The target was RsbW from Caloranaerobacter, a serine/threonine-protein kinase. The site on it comprised a helical surface bearing charged side chains and, alongside, a loop running into a helix rich in leucine and isoleucine.

Target sequence, possibly one domain of the protein: MVEAANQNKGDIIKLTIPAMAEYVSVVRLTSSAIASRIGFDIEEIEDIKVAIAEACTMIIKNGEKQNIDINFEILADILNISVQAKYFVCQERDNKVFDVYDNKSLSILIIESLMDKVECESCDGIVCLKMMKKLRVDV

Starting nanobody sequence: EVQLVESGGGLVQAGGSLRLFCAASGFSVSDYDMAWLRQAPGKRREWVALIRSSGITYYADSVKDRFTISRDNAKNTVSLQMNSLKPEDTAIYFCARVEDYEPSLWGQGTQVTVSS

A model of the two together, with the target as the first chain:
């Protein structure tokens, strides 16, 4: 058997913080260090820092006393970030005049502006927000 | 009084362009974050674009690179340039003043209809 399984096993870094505003700086600094190691430029690093801070802020504003679990997955030229919390609601806005089906928060709009892909999913009673940024290769 | 009035909506063919205007009275647009939101038939209102008081802008993925939010402090207006319009952009578009990540003041809305 000559064929080698050339799998890209990404590094994983896990961070857990209390859902409190004073700890968001820890997340921003951690994400900055990781993004720098991957090779993102200054503008891309700022985008990642703002996006992950917005994700944490969205959970903190939800008001639930809990921890936030953040996973960084590094896959060559891709950074995947998941932000997980119990009872986290990705699309919650109370506007009764216009409340019919879907309502994305302003934080989601900001994150979508800064990251290449953004999605929300539920897993075993945990709601998580996933975001991805890929290194630009065509400078 | 304090109010926002949207204008510039209408019927346009897919691939076309429109520019929306939002006139503010009773406050300065330069002092607040300002946004455009839209509500399609049968859908919840969604954020489209945000301009911070600092001038930094953010856009929903669905409109990124097609729409441009801008502010004219001298005219006390916010505008939304919409290019490469698609039928799915059909909605009532609302201008909003934003405080603490929430709309604090709404306009009446202006209808944009994009035909195929």
């Amino acid at each position: 058997m000559v064929e080698a399984a050339n799998q890209n096993k990404g590094d994983i870094i896990k961070l857990t913080i209390p859902a409190m505003a004073e700890y968001v700086s820890v997340v921003r600094l951690t994400s900055s260090a990781i993004a720098s190691r991957i090779g993102f430029d200054i503008e891309e690093i700022e985008d990642i820092k703002v996006a992950i801070a917005e994700a944490c802020t969205m959970i903190i504003k939800n008001g639930e006393k809990q921890n936030i679990d953040i996973n960084f997955e590094i896959l060559a030229d891709i950074l995947n970030i998941s932000v997980q919390a119990k009872y986290f609601v990705c699309q919650e806005r109370d506007n009764k005049v216009f409340d019919v089906y879907d309502n994305k928060s302003l934080s989601i709009l900001i994150i979508e502006s800064l990251m290449d892909k953004v999605e929300c999913e539920s897993c075993d009673g945990i709601v998580c927000l996933k975001m991805m940024k890929k290194l630009r290769v065509d400078v | 009084e304090v109010q926002l009035v949207e204008s510039g909506g209408g019927l346009v063919q897919a691939g076309g362009s429109l520019r929306l205007f939002c006139a503010a009275s009773g406050f300065s647009v330069s002092d607040y974050d300002m946004a455009w939101l839209r509500q399609a038939p049968g859908k919840r209102r969604e954020w489209v674009a945000l301009i911070r008081s600092s001038g930094i802008t953010y856009y929903a993925d669905s409109v990124k690179d097609r729409f441009t939010i801008s502010r004219d402090n001298a005219k006390n207006t916010v505008s939304l340039q919409m290019n490469s319009l698609k039928p799915e952009d059909t909605a009532i578009y609302f201008c909003a003043r934003v405080e603490d990540y929430e709309p604090s003041l709404w306009g009446q809305g202006t209808q944009v209809t994009v035909s195929s």

All structures were computed, and each change's effect was deduced from those predictions rather than measured. Residues are numbered sequentially along each chain, not by an antibody convention.

In the starting model, the binder's framework residue Trp47 and CDR2 residues Leu50 and Tyr58 covered the target's nonpolar strip of Leu106, Leu109, Ile110 and Leu114. From CDR3, Asp100 formed a salt bridge with target Lys61, and Tyr101 hydrogen-bonded to target Glu54. The target had a Tyr101 of its own, which lay against binder Arg44. Each round altered the current lead, the best design up to that point.

## Round 1: Y59M

Y59M, in CDR2, was predicted to boost binding and was carried forward. Tyr59 had hydrogen-bonded to target Ser113 through its backbone, and Met59 did the same, since such a bond needs no particular side chain. Binder Trp47 lost its contact with target Ser105. Neither observation explained the gain.

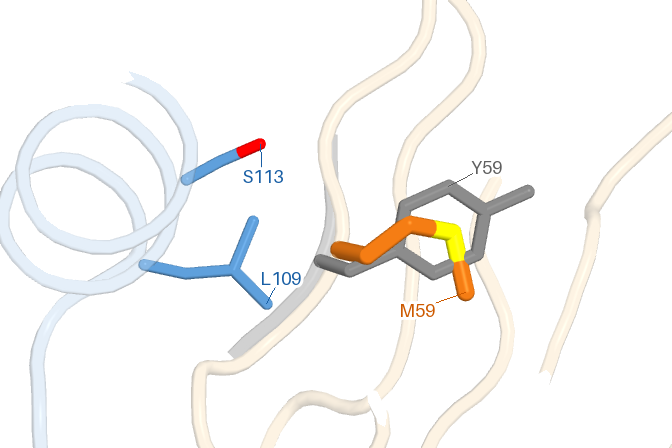
Y59M beside target Leu109 and Ser113, with the old side chain gray, the new one orange and target residues blue. Each close-up shows one of several predicted models, with close polar atoms joined by dashes; the discussion ignores those that don't recur across predictions.

## Round 2: R52I

With R52I, also in CDR2, predicted affinity was far lower, and the change was dropped. Arg52 had formed a salt bridge with target Glu54, whereas the variant could not be placed reliably on the target. A short, branched hydrocarbon cannot pair with a carboxylate, so isoleucine probably gave up that interaction without adequate compensation.

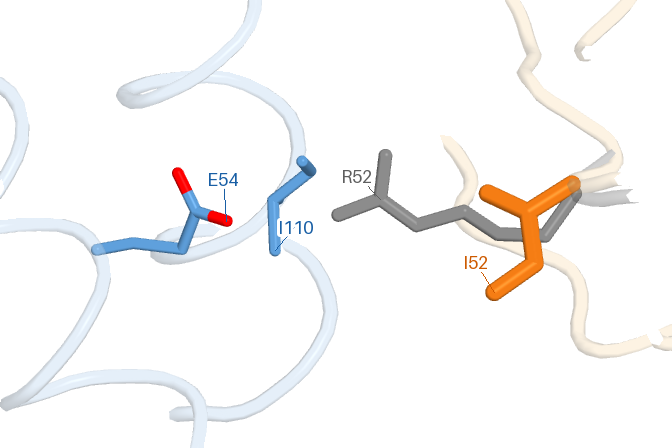
R52I laid onto the earlier design's pose, near target Glu54 and Ile110.

## Round 3: Y58N, V98A and Y101G

Together, Y58N, V98A and Y101G made the nanobody far less likely to bind, by the model, and were discarded. Binder Tyr58 had rested on target Ile110, Ser113 and Leu114, and binder Tyr101 on target Glu54 and Leu106, while Val98 of CDR3 only grazed that leucine. No dependable binding mode remained. Losing two aromatic rings was the likely cause, although this round could not separate the changes.

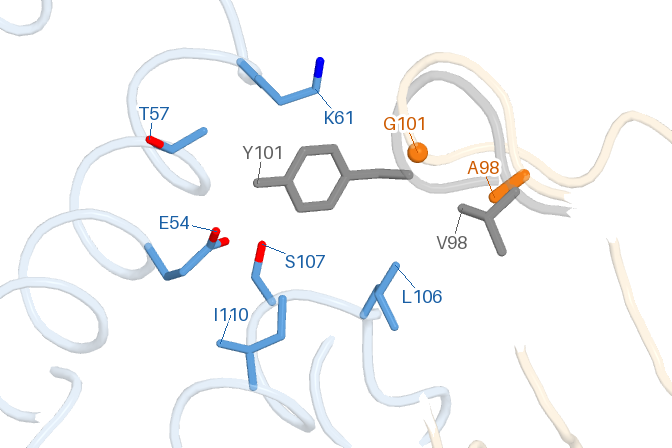
Y101G and V98A superimposed on the earlier pose, with target residues including Glu54, Lys61 and Leu106.

## Round 4: R52F

R52F was predicted to diminish binding greatly, so the current lead kept Arg52. The salt bridge to target Glu54 was again removed, and the model found no convincing arrangement for the complex. In this sequence, an aromatic ring apparently made up for the lost charge pair no better than isoleucine had.

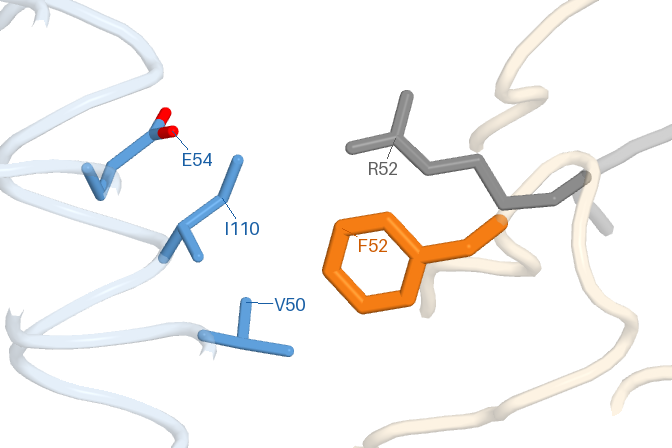
R52F with target Val50, Glu54 and Ile110.

## Round 5: D31N

D31N, in CDR1, left predicted affinity essentially unchanged and was not adopted. Neither aspartate nor its neutral amide counterpart made lasting contact with the target, which suggested that this charge mattered little. Elsewhere, binder Trp47 regained its contact with target Ser105, to no evident benefit.

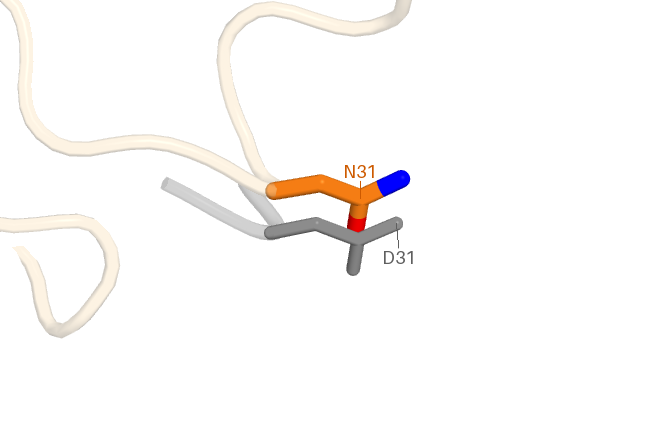
D31N, with no target residue near enough to be drawn.

## Round 6: D31N, L50P and I56T

The combination of D31N, L50P and I56T gave higher predicted affinity, and all three joined Met59 in the current lead. Binder positions 31 and 56 had no steady target contact before or after. Leu50 had touched target Leu106 and Ile110, whereas Pro50 touched Leu106 and Leu109. Binder Ala60 also reached target Leu109, and Tyr58 left target Ser113.

Proline's compact, nonpolar ring may have let the binder settle differently against the helix. That made L50P the most plausible contributor, but it was not tested alone.

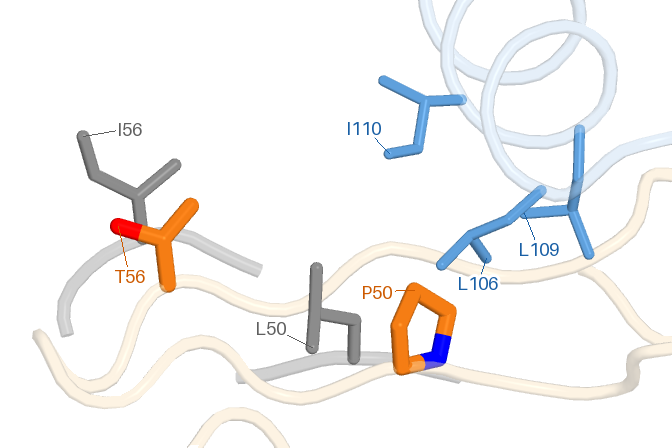
L50P and I56T with target Leu106, Leu109 and Ile110.

## Round 7: S104R

S104R, in CDR3, made binding less likely by the model and was set aside. Neither residue engaged the target consistently. Binder Arg44 lost contact with target Tyr101, while binder Glu102 no longer sat near the similarly charged target Glu92. These indirect shifts offered no clear explanation for the decline.

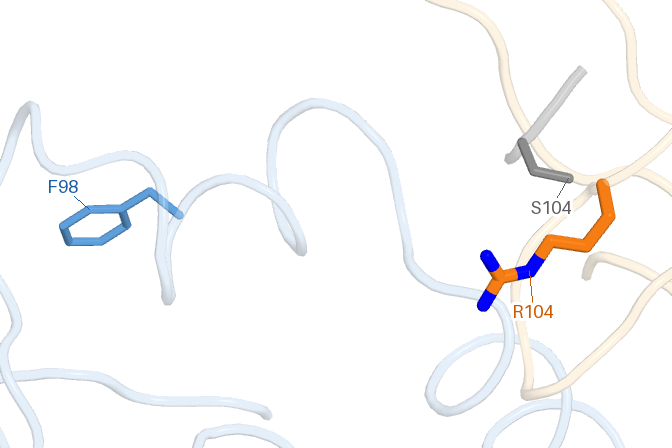
S104R with target Phe98.

## Round 8: Y101L

Predicted affinity was lower with Y101L, and the tyrosine stayed. Binder Tyr101 had hydrogen-bonded to target Glu54 and lain against Glu54, Thr57, Lys61 and Leu106. Leucine retained only the last of these contacts, and binder Arg44 also parted from target Tyr101. This partly polar patch seemed to suit a broad ring tipped with a hydroxyl better than hydrocarbon alone.

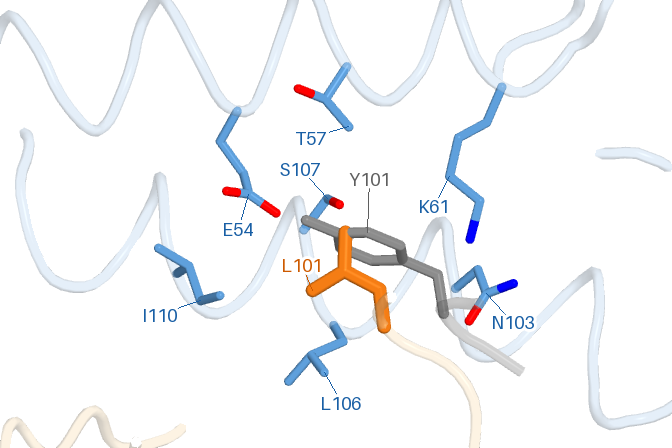
Y101L among target residues including Glu54, Thr57, Lys61 and Leu106.

## Round 9: R52F

R52F, now made in the current lead containing Pro50, was predicted to boost binding and was retained. The salt bridge with target Glu54 gave way to nonpolar contact between Phe52 and target Ile110. Binder Tyr101 also gained Ile110 while losing target Thr57 and Lys61, and binder Arg44 lost target Tyr101.

The same change had been strongly disfavored in round 4, and only D31N, L50P and I56T distinguished the two backgrounds. One reasonable inference was that replacing Leu50, which had itself touched target Ile110, opened room there for the phenyl ring.

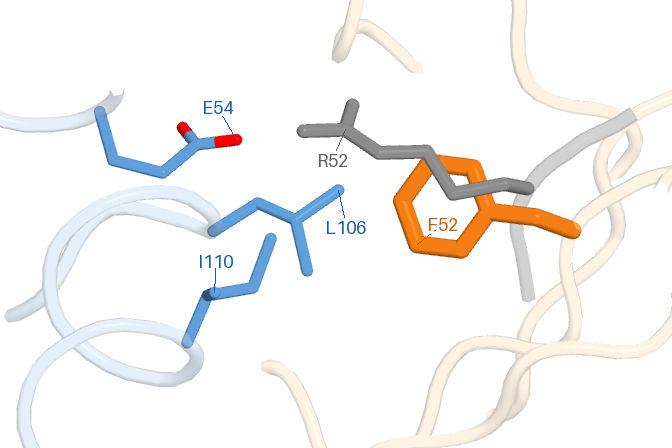
R52F with target Glu54, Leu106 and Ile110.

## Round 10: E102T

E102T, in CDR3, made no appreciable difference to predicted binding and was not kept. Glu102 had only brushed target Tyr101, and Thr102 instead leaned on target Lys96. Neither the negative charge nor the new contact appeared to count for much.

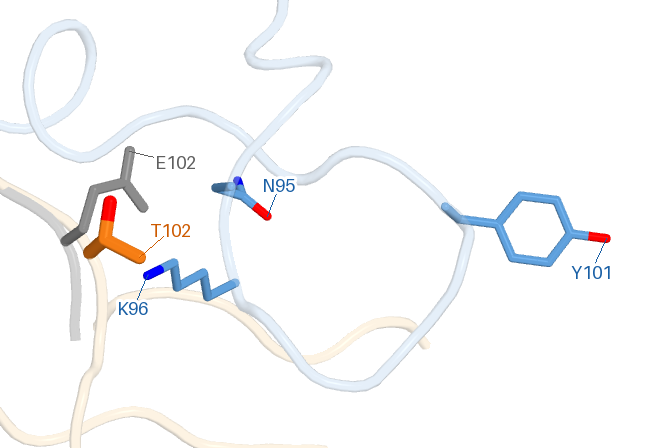
E102T near target Asn95, Lys96 and Tyr101.

## Round 11: D100G

With D100G the nanobody was about as likely to bind as before, by the model, and the current lead stood. Asp100 had made a salt bridge with target Lys61, which glycine scarcely reached. Surface charge pairs often yield little net benefit because both partners interact well with water, and that may have applied here.

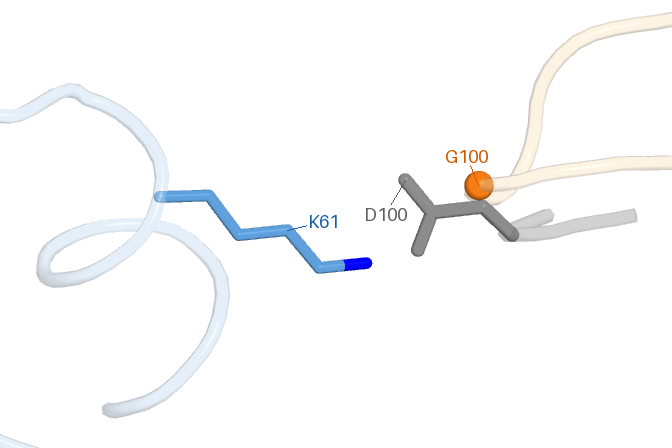
D100G beside target Lys61.

## Round 12: P50L, Y101G and P103A

P50L, Y101G and P103A together gave far lower predicted affinity and were rejected. Binder Pro50 had contacted target Leu106, and binder Tyr101 had spanned target Glu54, Leu106 and Ile110, whereas Pro103 of CDR3 had no stable partner. The variant's placement was too uncertain to interpret. It both lacked the tyrosine ring and recreated the Leu50 and Phe52 pairing of round 4, and either could have been responsible.

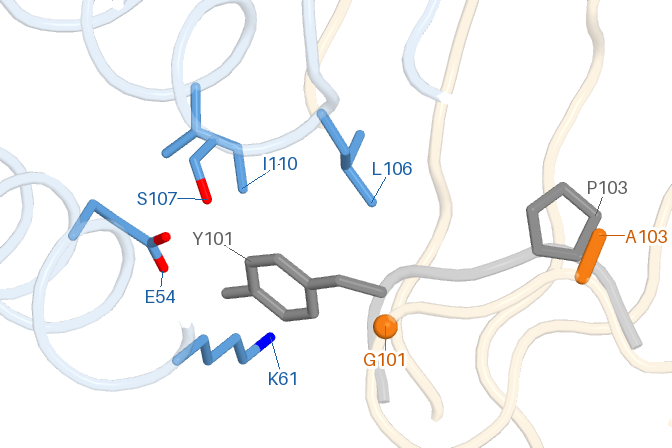
Y101G and P103A overlaid on the earlier pose, with target residues including Glu54, Leu106 and Ile110.

## Round 13: P50D

P50D was predicted to diminish binding sharply and went no further. Pro50 had sat against target Leu106, and with aspartate no trustworthy complex emerged. Burying a carboxylate against leucine strips away its water without supplying a polar partner, which probably explained the loss, perhaps along with the removal of proline's backbone constraint.

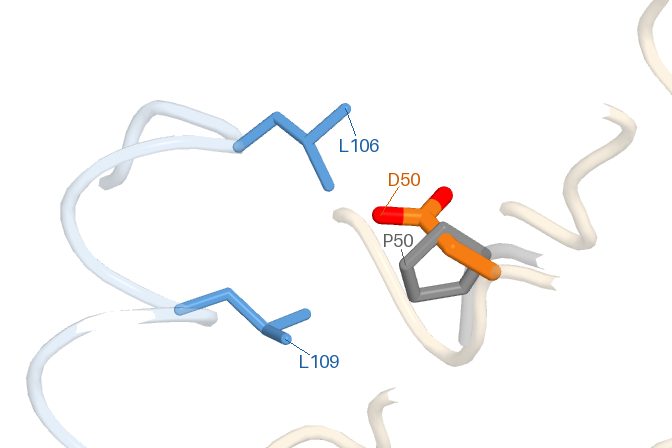
P50D laid onto the earlier pose, beside target Leu106 and Leu109.

## Round 14: T56D, V98D and Y101G

The model judged a variant with T56D, V98D and Y101G far less likely to bind, and it was dropped. Binder Thr56 had made no regular contact, Val98 had skimmed target Leu106, and Tyr101 had engaged target Glu54, Leu106 and Ile110. The new contacts could not be established. Loss of the ring and a charge near the nonpolar strip were both plausible causes.

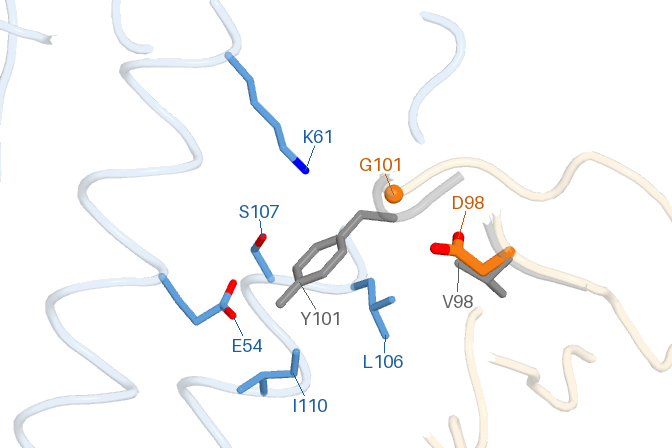
Y101G and V98D superimposed on the earlier pose, with target residues including Glu54, Leu106 and Ile110.

## Round 15: D100E

Predicted affinity held about level with D100E, so Asp100 remained. Glutamate preserved the charge but added a methylene group, and the salt bridge to target Lys61 dwindled to a marginal contact. As with glycine, the result suggested that this bridge was dispensable.

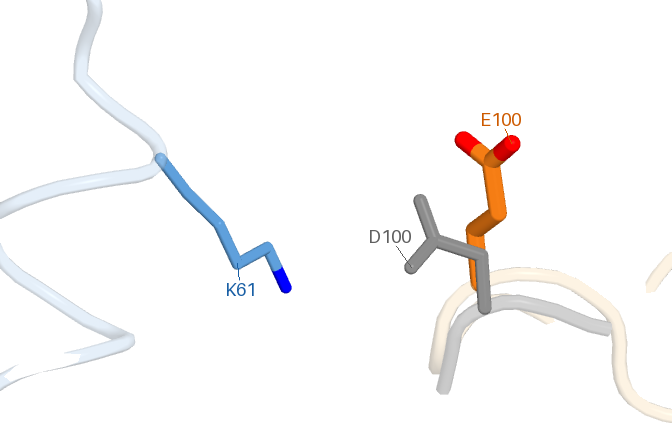
D100E beside target Lys61.

## Round 16: P50I, F52Y and D100G

P50I, F52Y and D100G were jointly predicted to diminish binding severely and were not taken up. The original residues had met target Leu106, Ile110 and Lys61, respectively, but the variant had no well-defined position. Because D100G alone had been neutral, suspicion fell on CDR2. Branched isoleucine might have crowded the neighboring ring, or the added hydroxyl might have suited its surroundings poorly.

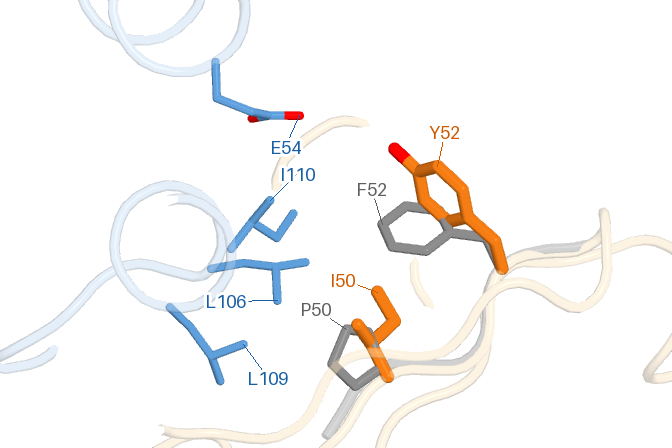
F52Y and P50I overlaid on the earlier pose, with target Glu54, Leu106, Leu109 and Ile110.

## Round 17: P50L, Y58K and Y101R

After P50L, Y58K and Y101R, predicted affinity was far lower, and the current lead was unchanged. The three original residues had between them covered target Leu106, Ile110 and Leu114, and the variant could not be docked with confidence. Although arginine could in principle pair with target Glu54, two flexible cations were probably poor substitutes for rings on this nonpolar surface. Restoring Leu50 beside Phe52 may also have contributed.

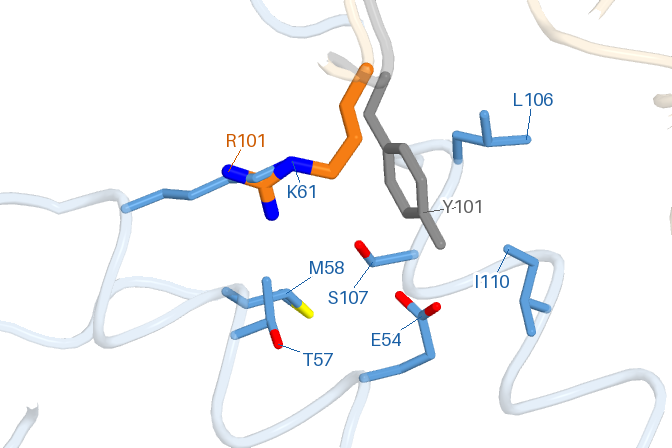
Y101R laid onto the earlier pose, among target residues including Glu54, Lys61, Leu106 and Ile110.

## Round 18: Y101G

Y101G alone made the nanobody far less likely to bind, by the model, and was rejected. Glycine lost the hydrogen bond to target Glu54 and the contact with Ile110, and hardly reached Leu106. Binder Asp100 exchanged its salt bridge with target Lys61 for a backbone hydrogen bond. Removing this tyrosine could thus have sufficed for the losses in rounds 3, 12 and 14, though that did not show the accompanying changes to be harmless.

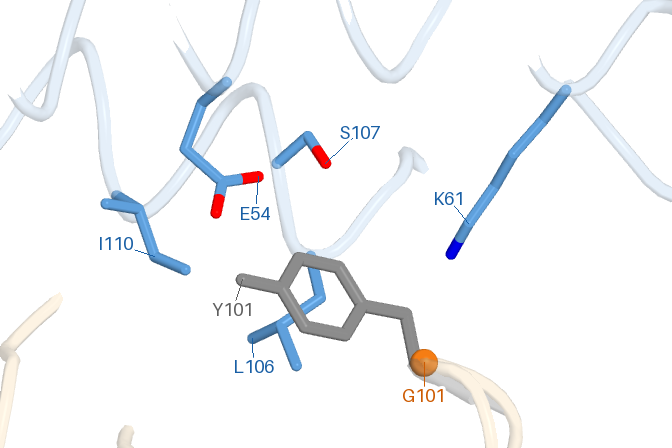
Y101G with target Glu54, Lys61, Leu106, Ser107 and Ile110.

## The resulting design

The best design overall came from round 9 and carried D31N, L50P, R52F, I56T and Y59M. Its predicted affinity was far higher than that of the starting nanobody, and its interface was modelled with moderate confidence.

Final sequence: EVQLVESGGGLVQAGGSLRLFCAASGFSVSNYDMAWLRQAPGKRREWVAPIFSSGTTYMADSVKDRFTISRDNAKNTVSLQMNSLKPEDTAIYFCARVEDYEPSLWGQGTQVTVSS

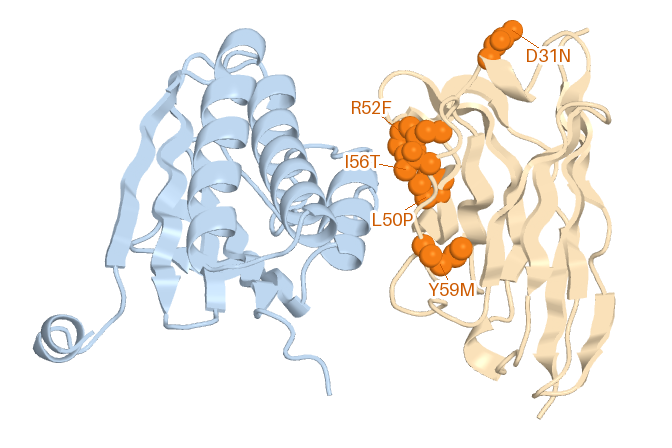
The whole final complex, with the target pale blue, the binder pale orange and side chains that differ from the start as orange spheres.

The predictions favored a binder that covered the target's nonpolar helix with aromatic and compact side chains. Binder Trp47 and Pro50 lay on target Leu106, Ala60 on Leu109, Phe52 on Ile110, and Tyr58 on Ile110 and Leu114. Support for Trp47, Tyr58 and Ala60 came mainly from contacts, since none was changed alone. The clearest preference was for tyrosine at binder position 101, where one side chain both reached the nonpolar strip and hydrogen-bonded to target Glu54. Binder positions 50 and 52 were best considered together, as phenylalanine at 52 was favored only in the background containing Pro50.

Binder positions 31, 100 and 102 tolerated the substitutions tried, while the closeness of binder Asp61 to the like-charged target Glu112 went untested. The predictions argued against shrinking binder Tyr101, placing an acid at position 50 or arginine at 104, and giving up Arg52 for a nonpolar residue while Leu50 remained.